A binder at this site had to cover aromatic and aliphatic side chains while accommodating the glutamates, arginines and histidines around them. The target was a RimJ/RimL family N-acetyltransferase from Chloroflexota.

Target sequence: MFSHRIGEDTELRFHHERHADELFVLVDRNRAYLRKWFPWLDGTVTADDGRGLIKVLLESFGRGELPLLGIWHLGKLVGTVGFTRVNSSNTAAKIGCWISEDQQGKGLITRACTAMIAYGFNELDNNRIVIRTAVDNLPSRAVPECLGFTYEGTECQSEWHYDHFKDVAAYSMLADEWRNLEQS

Starting minibinder, 66 residues: NEREEEIEEIYELLRKMLKALRRHHEETGESLEELERKIKNARAHFFFFAQFDPEEFEEFKKALQQ

Folding the sequences together gives this model.
Amino acid sequence: MFSHRIGEDTELRFHHERHADELFVLVDRNRAYLRKWFPWLDGTVTADDGRGLIKVLLESFGRGELPLLGIWHLGKLVGTVGFTRVNSSNTAAKIGCWISEDQQGKGLITRACTAMIAYGFNELDNNRIVIRTAVDNLPSRAVPECLGFTYEGTECQSEWHYDHFKDVAAYSMLADEWRNLEQS
Amino acid sequence: NEREEEIEEIYELLRKMLKALRRHHEETGESLEELERKIKNARAHFFFFAQFDPEEFEEFKKALQQ
Repeated sequence: MFSHRIGEDTELRFHHERHADELFVLVDRNRAYLRKWFPWLDGTVTADDGRGLIKVLLESFGRGELPLLGIWHLGKLVGTVGFTRVNSSNTAAKIGCWISEDQQGKGLITRACTAMIAYGFNELDNNRIVIRTAVDNLPSRAVPECLGFTYEGTECQSEWHYDHFKDVAAYSMLADEWRNLEQS
Repeated sequence: NEREEEIEEIYELLRKMLKALRRHHEETGESLEELERKIKNARAHFFFFAQFDPEEFEEFKKALQQ
């Protein structure tokens, strides 16, 4: 039986309905932290909201569309990673990722993103993968910078964040650039 | 055991999703090329993130087409 681990102690898995309550608890426990950077927290208020989200994600996964996955570390669900936007006509995708605040500093985000990037280029034949993050989210900006993404610029006021606009730093990786990095 | 139960759940999820994908194609009028691309991507999703053997996916897909 194959295992799709991204390290000795970490793996990516699809979100199953039986884990919906665990995912909601994880989101709710990290709500203040996540709300600082993600605009969707107010739409996930109850456990029923979490179950509804899981159903949508499973349907997209099963249709071969958005693969939004759980990050499991030491047998516990600690975060999510996946493509939050896919443009099949342009063979392009955008990665989104977060982990629980108490799991930071272990390289989990970088490993999870690396696995998704390789998956997108090698298995889904994507040409372009994008990471977008708020310009003032320095820890999040370090991820595409560490992975060798090209900084494409600042998208001024491109994201509404509850009550104000945020500037967004846009980073990209092209398939040819990724293959060159793997060969190094 | 727990792994056998997970595999059975994966089989049921796969059956439901492949049928839903076919129905979606029929209702939306997407090309056969677009359908095959989505099936190929679903096969990869299940292999890498649900630990479902690609060879079993192909056998399962053939059975649904008959």

None of these binders was made or assayed; all structures and binding effects were computed.

The first mutant, F46->I with Q51->N, was predicted to bind worse than the starting design. Binder F46, in helix 2, had rested against target F61 and G62, and Q51, in the following loop, against target M1. The mutant could not be placed reliably, so neither substitution could be singled out.

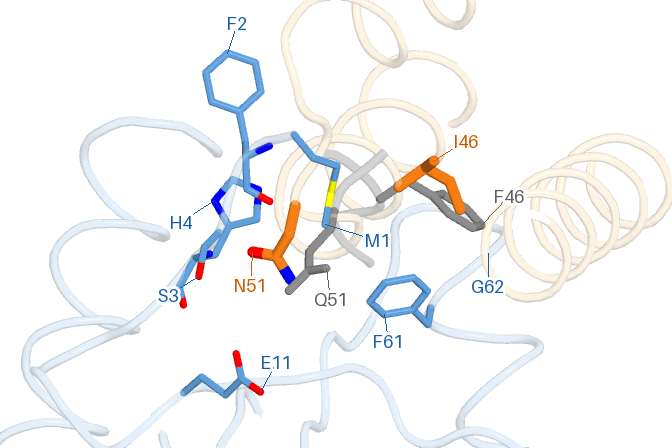
F46->I and Q51->N overlaid on the earlier pose, with old side chains gray, new ones orange, and target residues, including M1, F61 and G62, blue. Only one of the repeated predictions is pictured each time, with dashes for its possible hydrogen bonds; only those that persist from model to model count as bonds in the text.

Pairing L21->A with H45->Y gave a predicted loss. Binder L21, in helix 1, had touched target R63, while H45, in helix 2, had sat among target F61, P67 and L124, hydrogen-bonding to Y119 and the E65 backbone. No dependable pose emerged, but tyrosine may have fitted that network poorly.

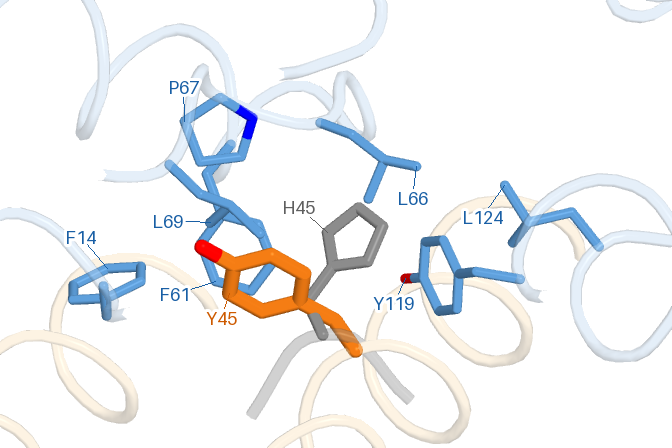
H45->Y among target F61, P67, Y119 and L124.

With H45->W, F48->M, F49->N and D53->T, predicted affinity was far lower, and the binding mode was unresolved. Binder F48 had covered target Y119 and E123, and F49 had nestled among target L12, F61, L69 and Y119. Putting polar asparagine in that oily setting was one plausible cause.

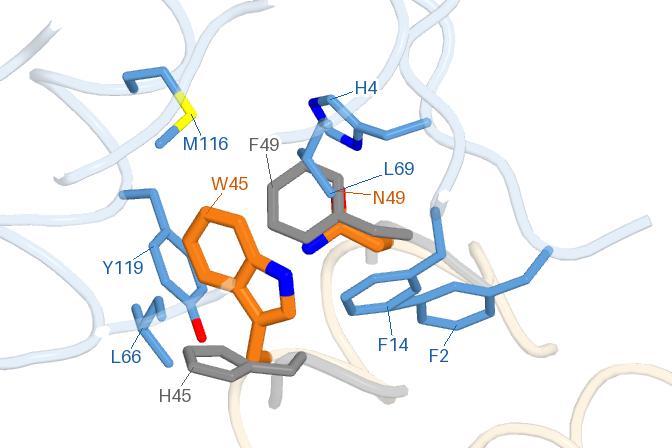
H45->W and F49->N near target F14, L69 and Y119.

The mutant carrying L13->A, L21->F, N41->I and A42->E underperformed badly in silico. Binder L13 had lain against target F14 and L58, N41 against target G64 and L124, and A42 just beside target G62 through G64. Trimming the leucine or crowding that backbone with glutamate could have hurt, although no trustworthy pose showed it.

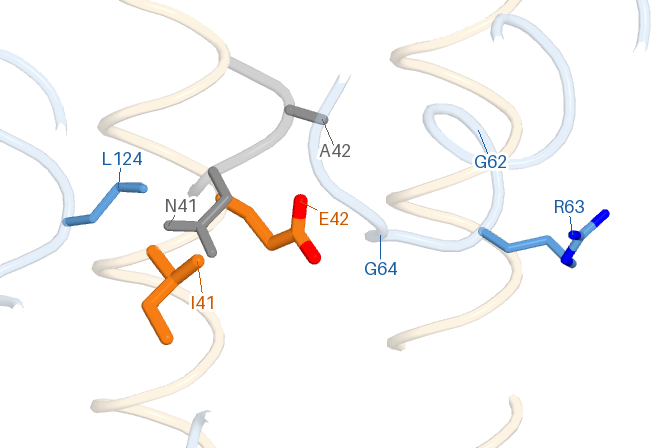
N41->I and A42->E beside target G62, R63, G64 and L124.

Together, F49->L and Q51->E were predicted to be damaging. Leucine offered less surface than the binder's ring had presented to target L12, F61, L69 and Y119, and glutamate added charge where glutamine had met target M1. The new contacts remained uncertain.

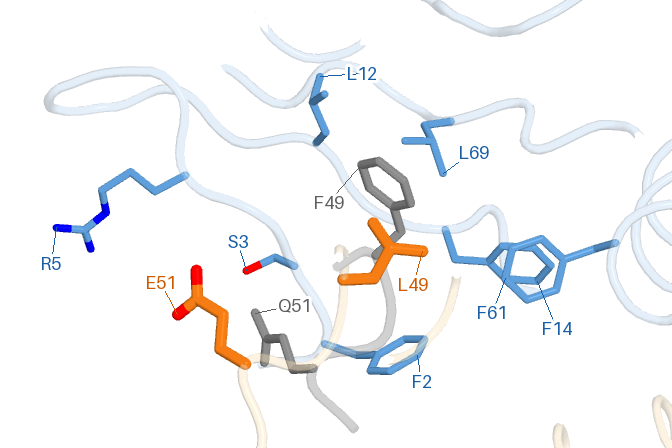
F49->L and Q51->E with target F2, L12, F14, F61 and L69.

F46->Y combined with A50->T lowered predicted affinity. Both added bulk and a hydroxyl to binder helix 2, where F46 had faced target F61 and A50 had faced target F14. Those rings may have been poor neighbours for polar groups, though the modelled arrangement was too doubtful to say.

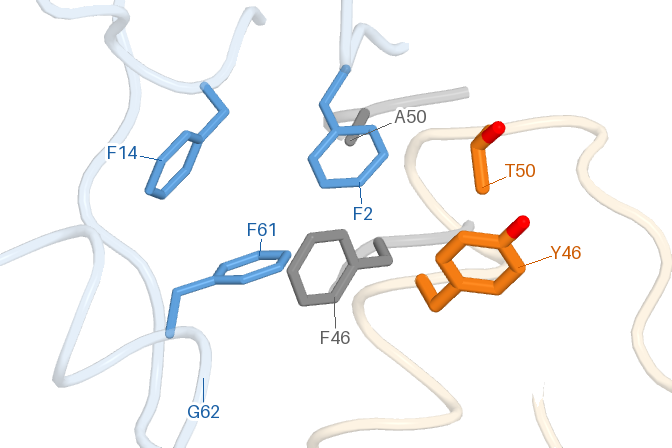
F46->Y and A50->T alongside target F2, F14, F61 and G62.

The combination of H45->Y, F47->S, F48->R and A50->F underperformed in silico and yielded no convincing placement. It removed the binder rings that had met target F2 and Y119 and enlarged two other contacting side chains. Tyrosine at position 45 had again accompanied a loss without being tested alone.

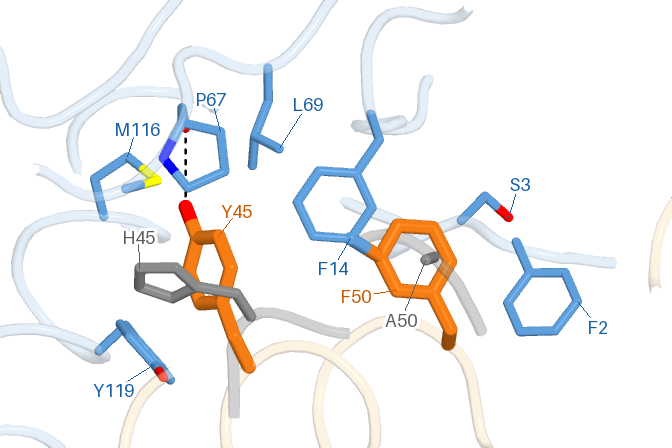
H45->Y and A50->F amid target F2, F14, P67 and Y119.

For M17->T, A42->N, A44->S and A50->Y, the predicted loss was large. Binder M17 had reached target L58, E59 and G62, which the shorter threonine might not have done, and the alanines near the interface had all grown. With the pose undetermined, lost reach and crowding were both possible.

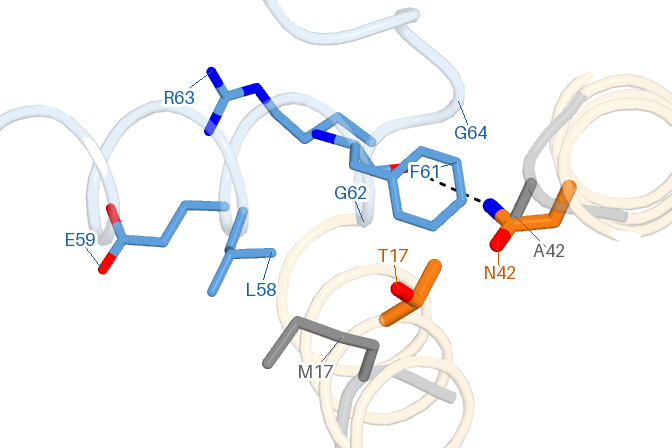
M17->T and A42->N near target L58, E59, G62 and R63.

A mutant with E5->R, H24->N, H45->L and F48->Y outperformed the starting design in silico and became the parent sequence. Its pose shifted. Binder L45 gave up much of the histidine's network and settled against target F14 and Y119, keeping a backbone hydrogen bond to the latter; leucine plausibly suited those aromatic neighbours. Binder Y48 retained target Y119 and E123 and added H4.

In binder helix 1, N24 hydrogen-bonded to the target G62 backbone, where histidine had made no lasting contact, and R3, E6 and I7 closed on target F2. However, binder R5 approached the like charge of target R18, and binder E6 lost its salt bridge to that arginine. The credit belonged to the whole set.

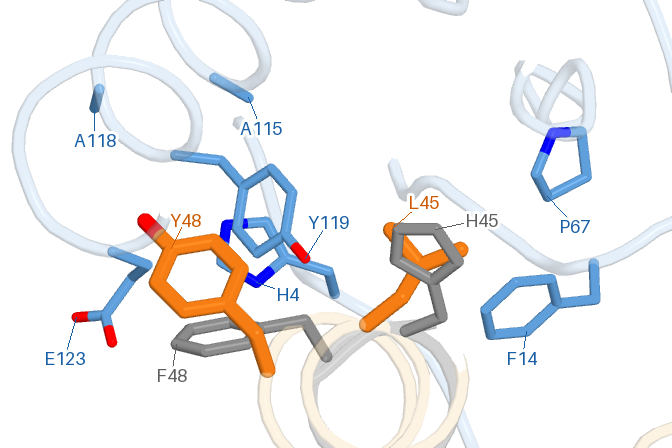
H45->L and F48->Y with target H4, F14, Y119 and E123.

R3->K with L13->M was predicted to bind far worse than this parent sequence. Binder K3 lost the arginine's contact with target F2, and M13 only grazed target F14, against which leucine had packed. Helix 1 seemed to have loosened its hold on both rings.

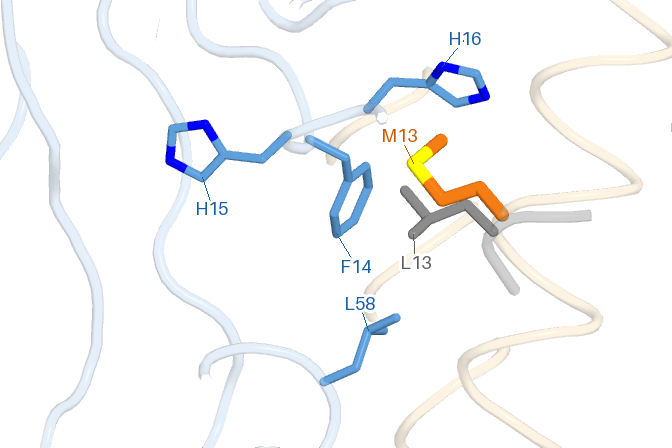
L13->M beside target F14, H15, H16 and L58.

Introducing E9->S, M17->L, A20->F and A42->D caused a steep predicted loss and left the complex ill defined. Serine could not replace the salt bridge from binder E9 to target R18. Binder M17 and A42 had both touched target F61, an unlikely partner for aspartate, and A20 may have had little room to grow near target L58.

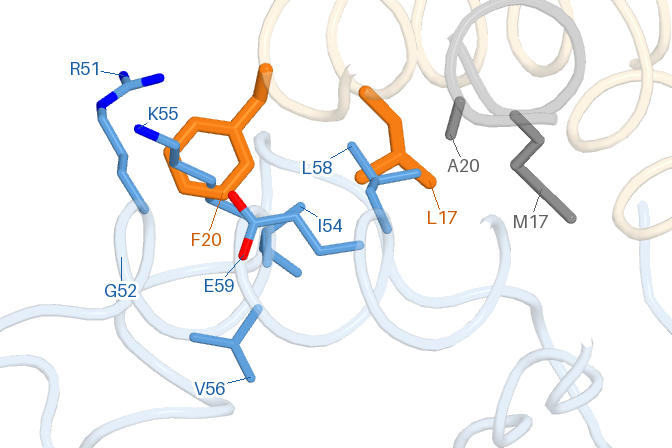
M17->L and A20->F superimposed on the earlier pose near target K55, L58 and E59.

The pair I10->L and F46->I was predicted to be advantageous and was carried forward. Binder position 10 still met target F2 and position 46 still met target F14, while binder A50 lost its F14 contact. These contacts did not explain the gain. F46->I had earlier been part of a loss, but with another companion substitution and a different starting pose.

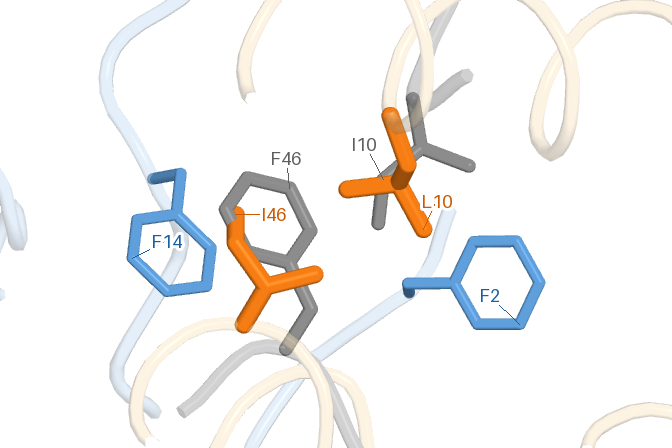
I10->L and F46->I next to target F2 and F14.

N1->S, A44->R and F52->M raised predicted affinity and entered the parent sequence. Binder R44 reached the target E123 backbone with a hydrogen bond, whereas alanine had only brushed target Y119 and L124. In the binder's loops, M52 preserved the contact with target F2 and S1 stayed clear. A hydrogen bond also appeared between binder E34 and target S88, so several changes could have contributed.

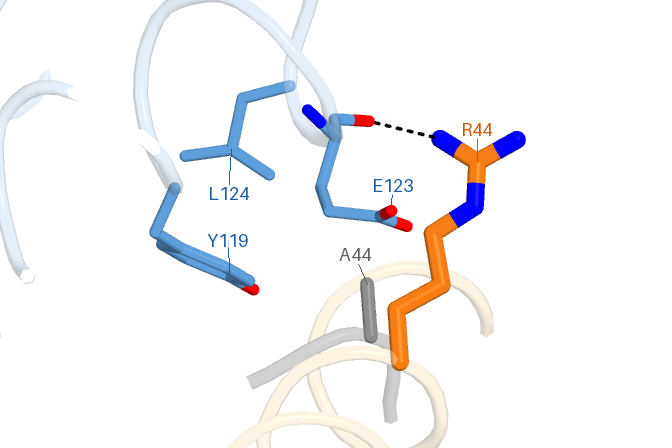
A44->R by target Y119, E123 and L124.

As a group, R3->K, E9->A, L13->F and L45->R were predicted to be severely damaging, with no credible pose. Binder L45 had been tucked against target F14, L66 and Y119, where a charge would probably be costly to bury. Alanine at position 9 also removed the acid that had paired with target R18.

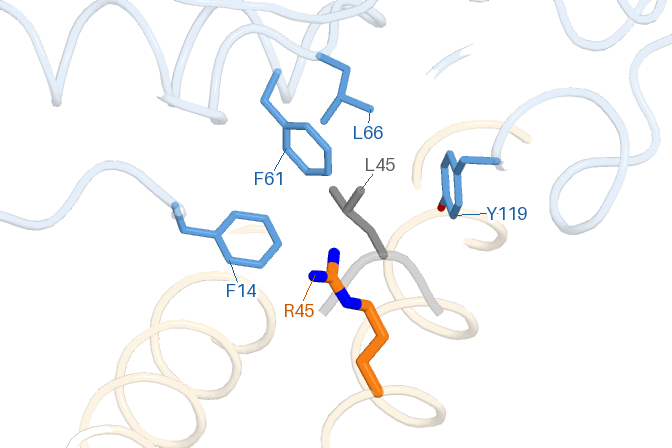
L45->R laid onto the earlier pose among target F14, F61, L66 and Y119.

The Y11->V and R43->Y mutant was predicted to bind better, and both substitutions were kept. Neither position contacted the target consistently, before or after. Binder E9 gained packing against target R18, and binder R44 lost its hydrogen bond to target E123, leaving no evident explanation at the interface.

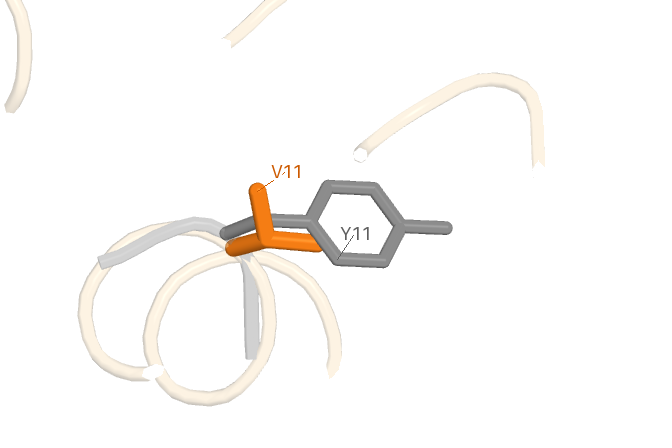
Y11->V, with no target residue close enough to draw.

Predicted affinity fell sharply with E9->R, M17->N, N41->Q and F49->L.

Binder E9 had paired with target R18, M17 had touched target F61 and L68, and F49 had filled a pocket lined by target H4, L12, F14, L69, M116 and Y119. Charge reversal and reduced nonpolar surface were likely liabilities, although the new geometry was unclear.

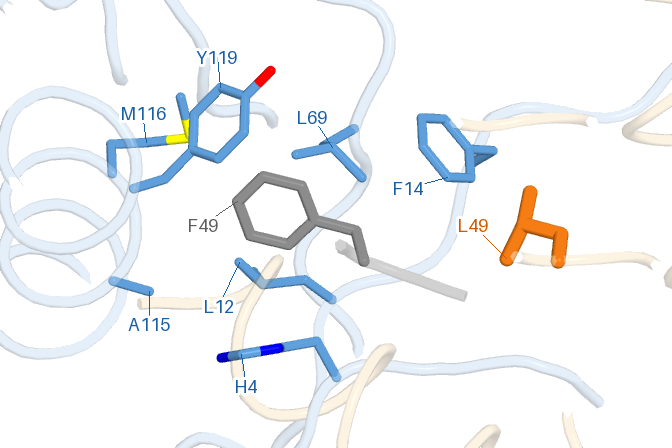
F49->L overlaid on the earlier pose amid target H4, L12, F14, L69, M116 and Y119.

K16->Q and E36->Q were predicted to be tolerated, changing little, and were not retained. Binder Q16 exchanged the lysine's salt bridge with target E17 for a hydrogen bond and still lay against target L58, suggesting that the charge was dispensable. Position 36 stayed off the interface.

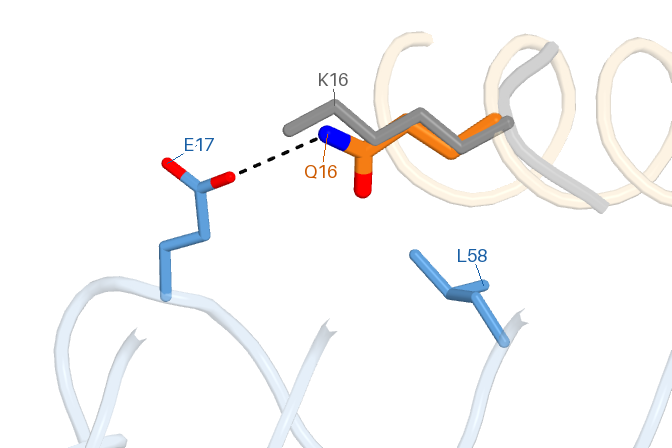
K16->Q beside target E17 and L58.

The best design was the parent sequence left by Y11->V and R43->Y, which also carried N1->S, E5->R, I10->L, H24->N, A44->R, H45->L, F46->I, F48->Y and F52->M. It was predicted to bind far better than the start, with a confidently modelled interface.

Final sequence: SEREREIEELVELLRKMLKALRRNHEETGESLEELERKIKNAYRLIFYFAQMDPEEFEEFKKALQQ

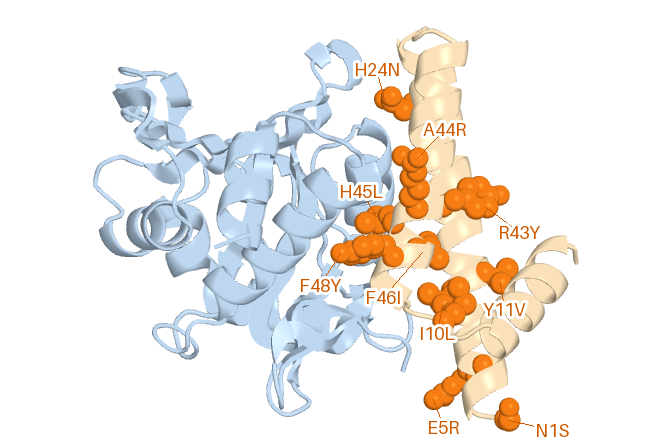
The final complex, with the target pale blue, the binder pale orange, and side chains that differ from the start as orange spheres.

The predictions favored a nonpolar core on binder helix 2: phenylalanine at 49 in the pocket around target L12, L69 and M116, aliphatic residues at 45 and 46 against target F14, and tyrosine at 48 over target H4 and Y119. Binder I7, L10 and M52 surrounded target F2, while binder L13, M17 and L21 extended the hydrophobic cover across target F14 and F61. At the edges, the favored design had an acid at 9 for target R18, asparagine at 24 for the target G62 backbone, and a hydrogen-bond donor at 16 for target E17.

Because substitutions always came in groups, the cautions were inferences. The predictions disfavored mutants that removed the ring at binder position 49 or the acid at 9, replaced L13 or M17, enlarged A42 or A50, or put a large aromatic or an arginine at 45.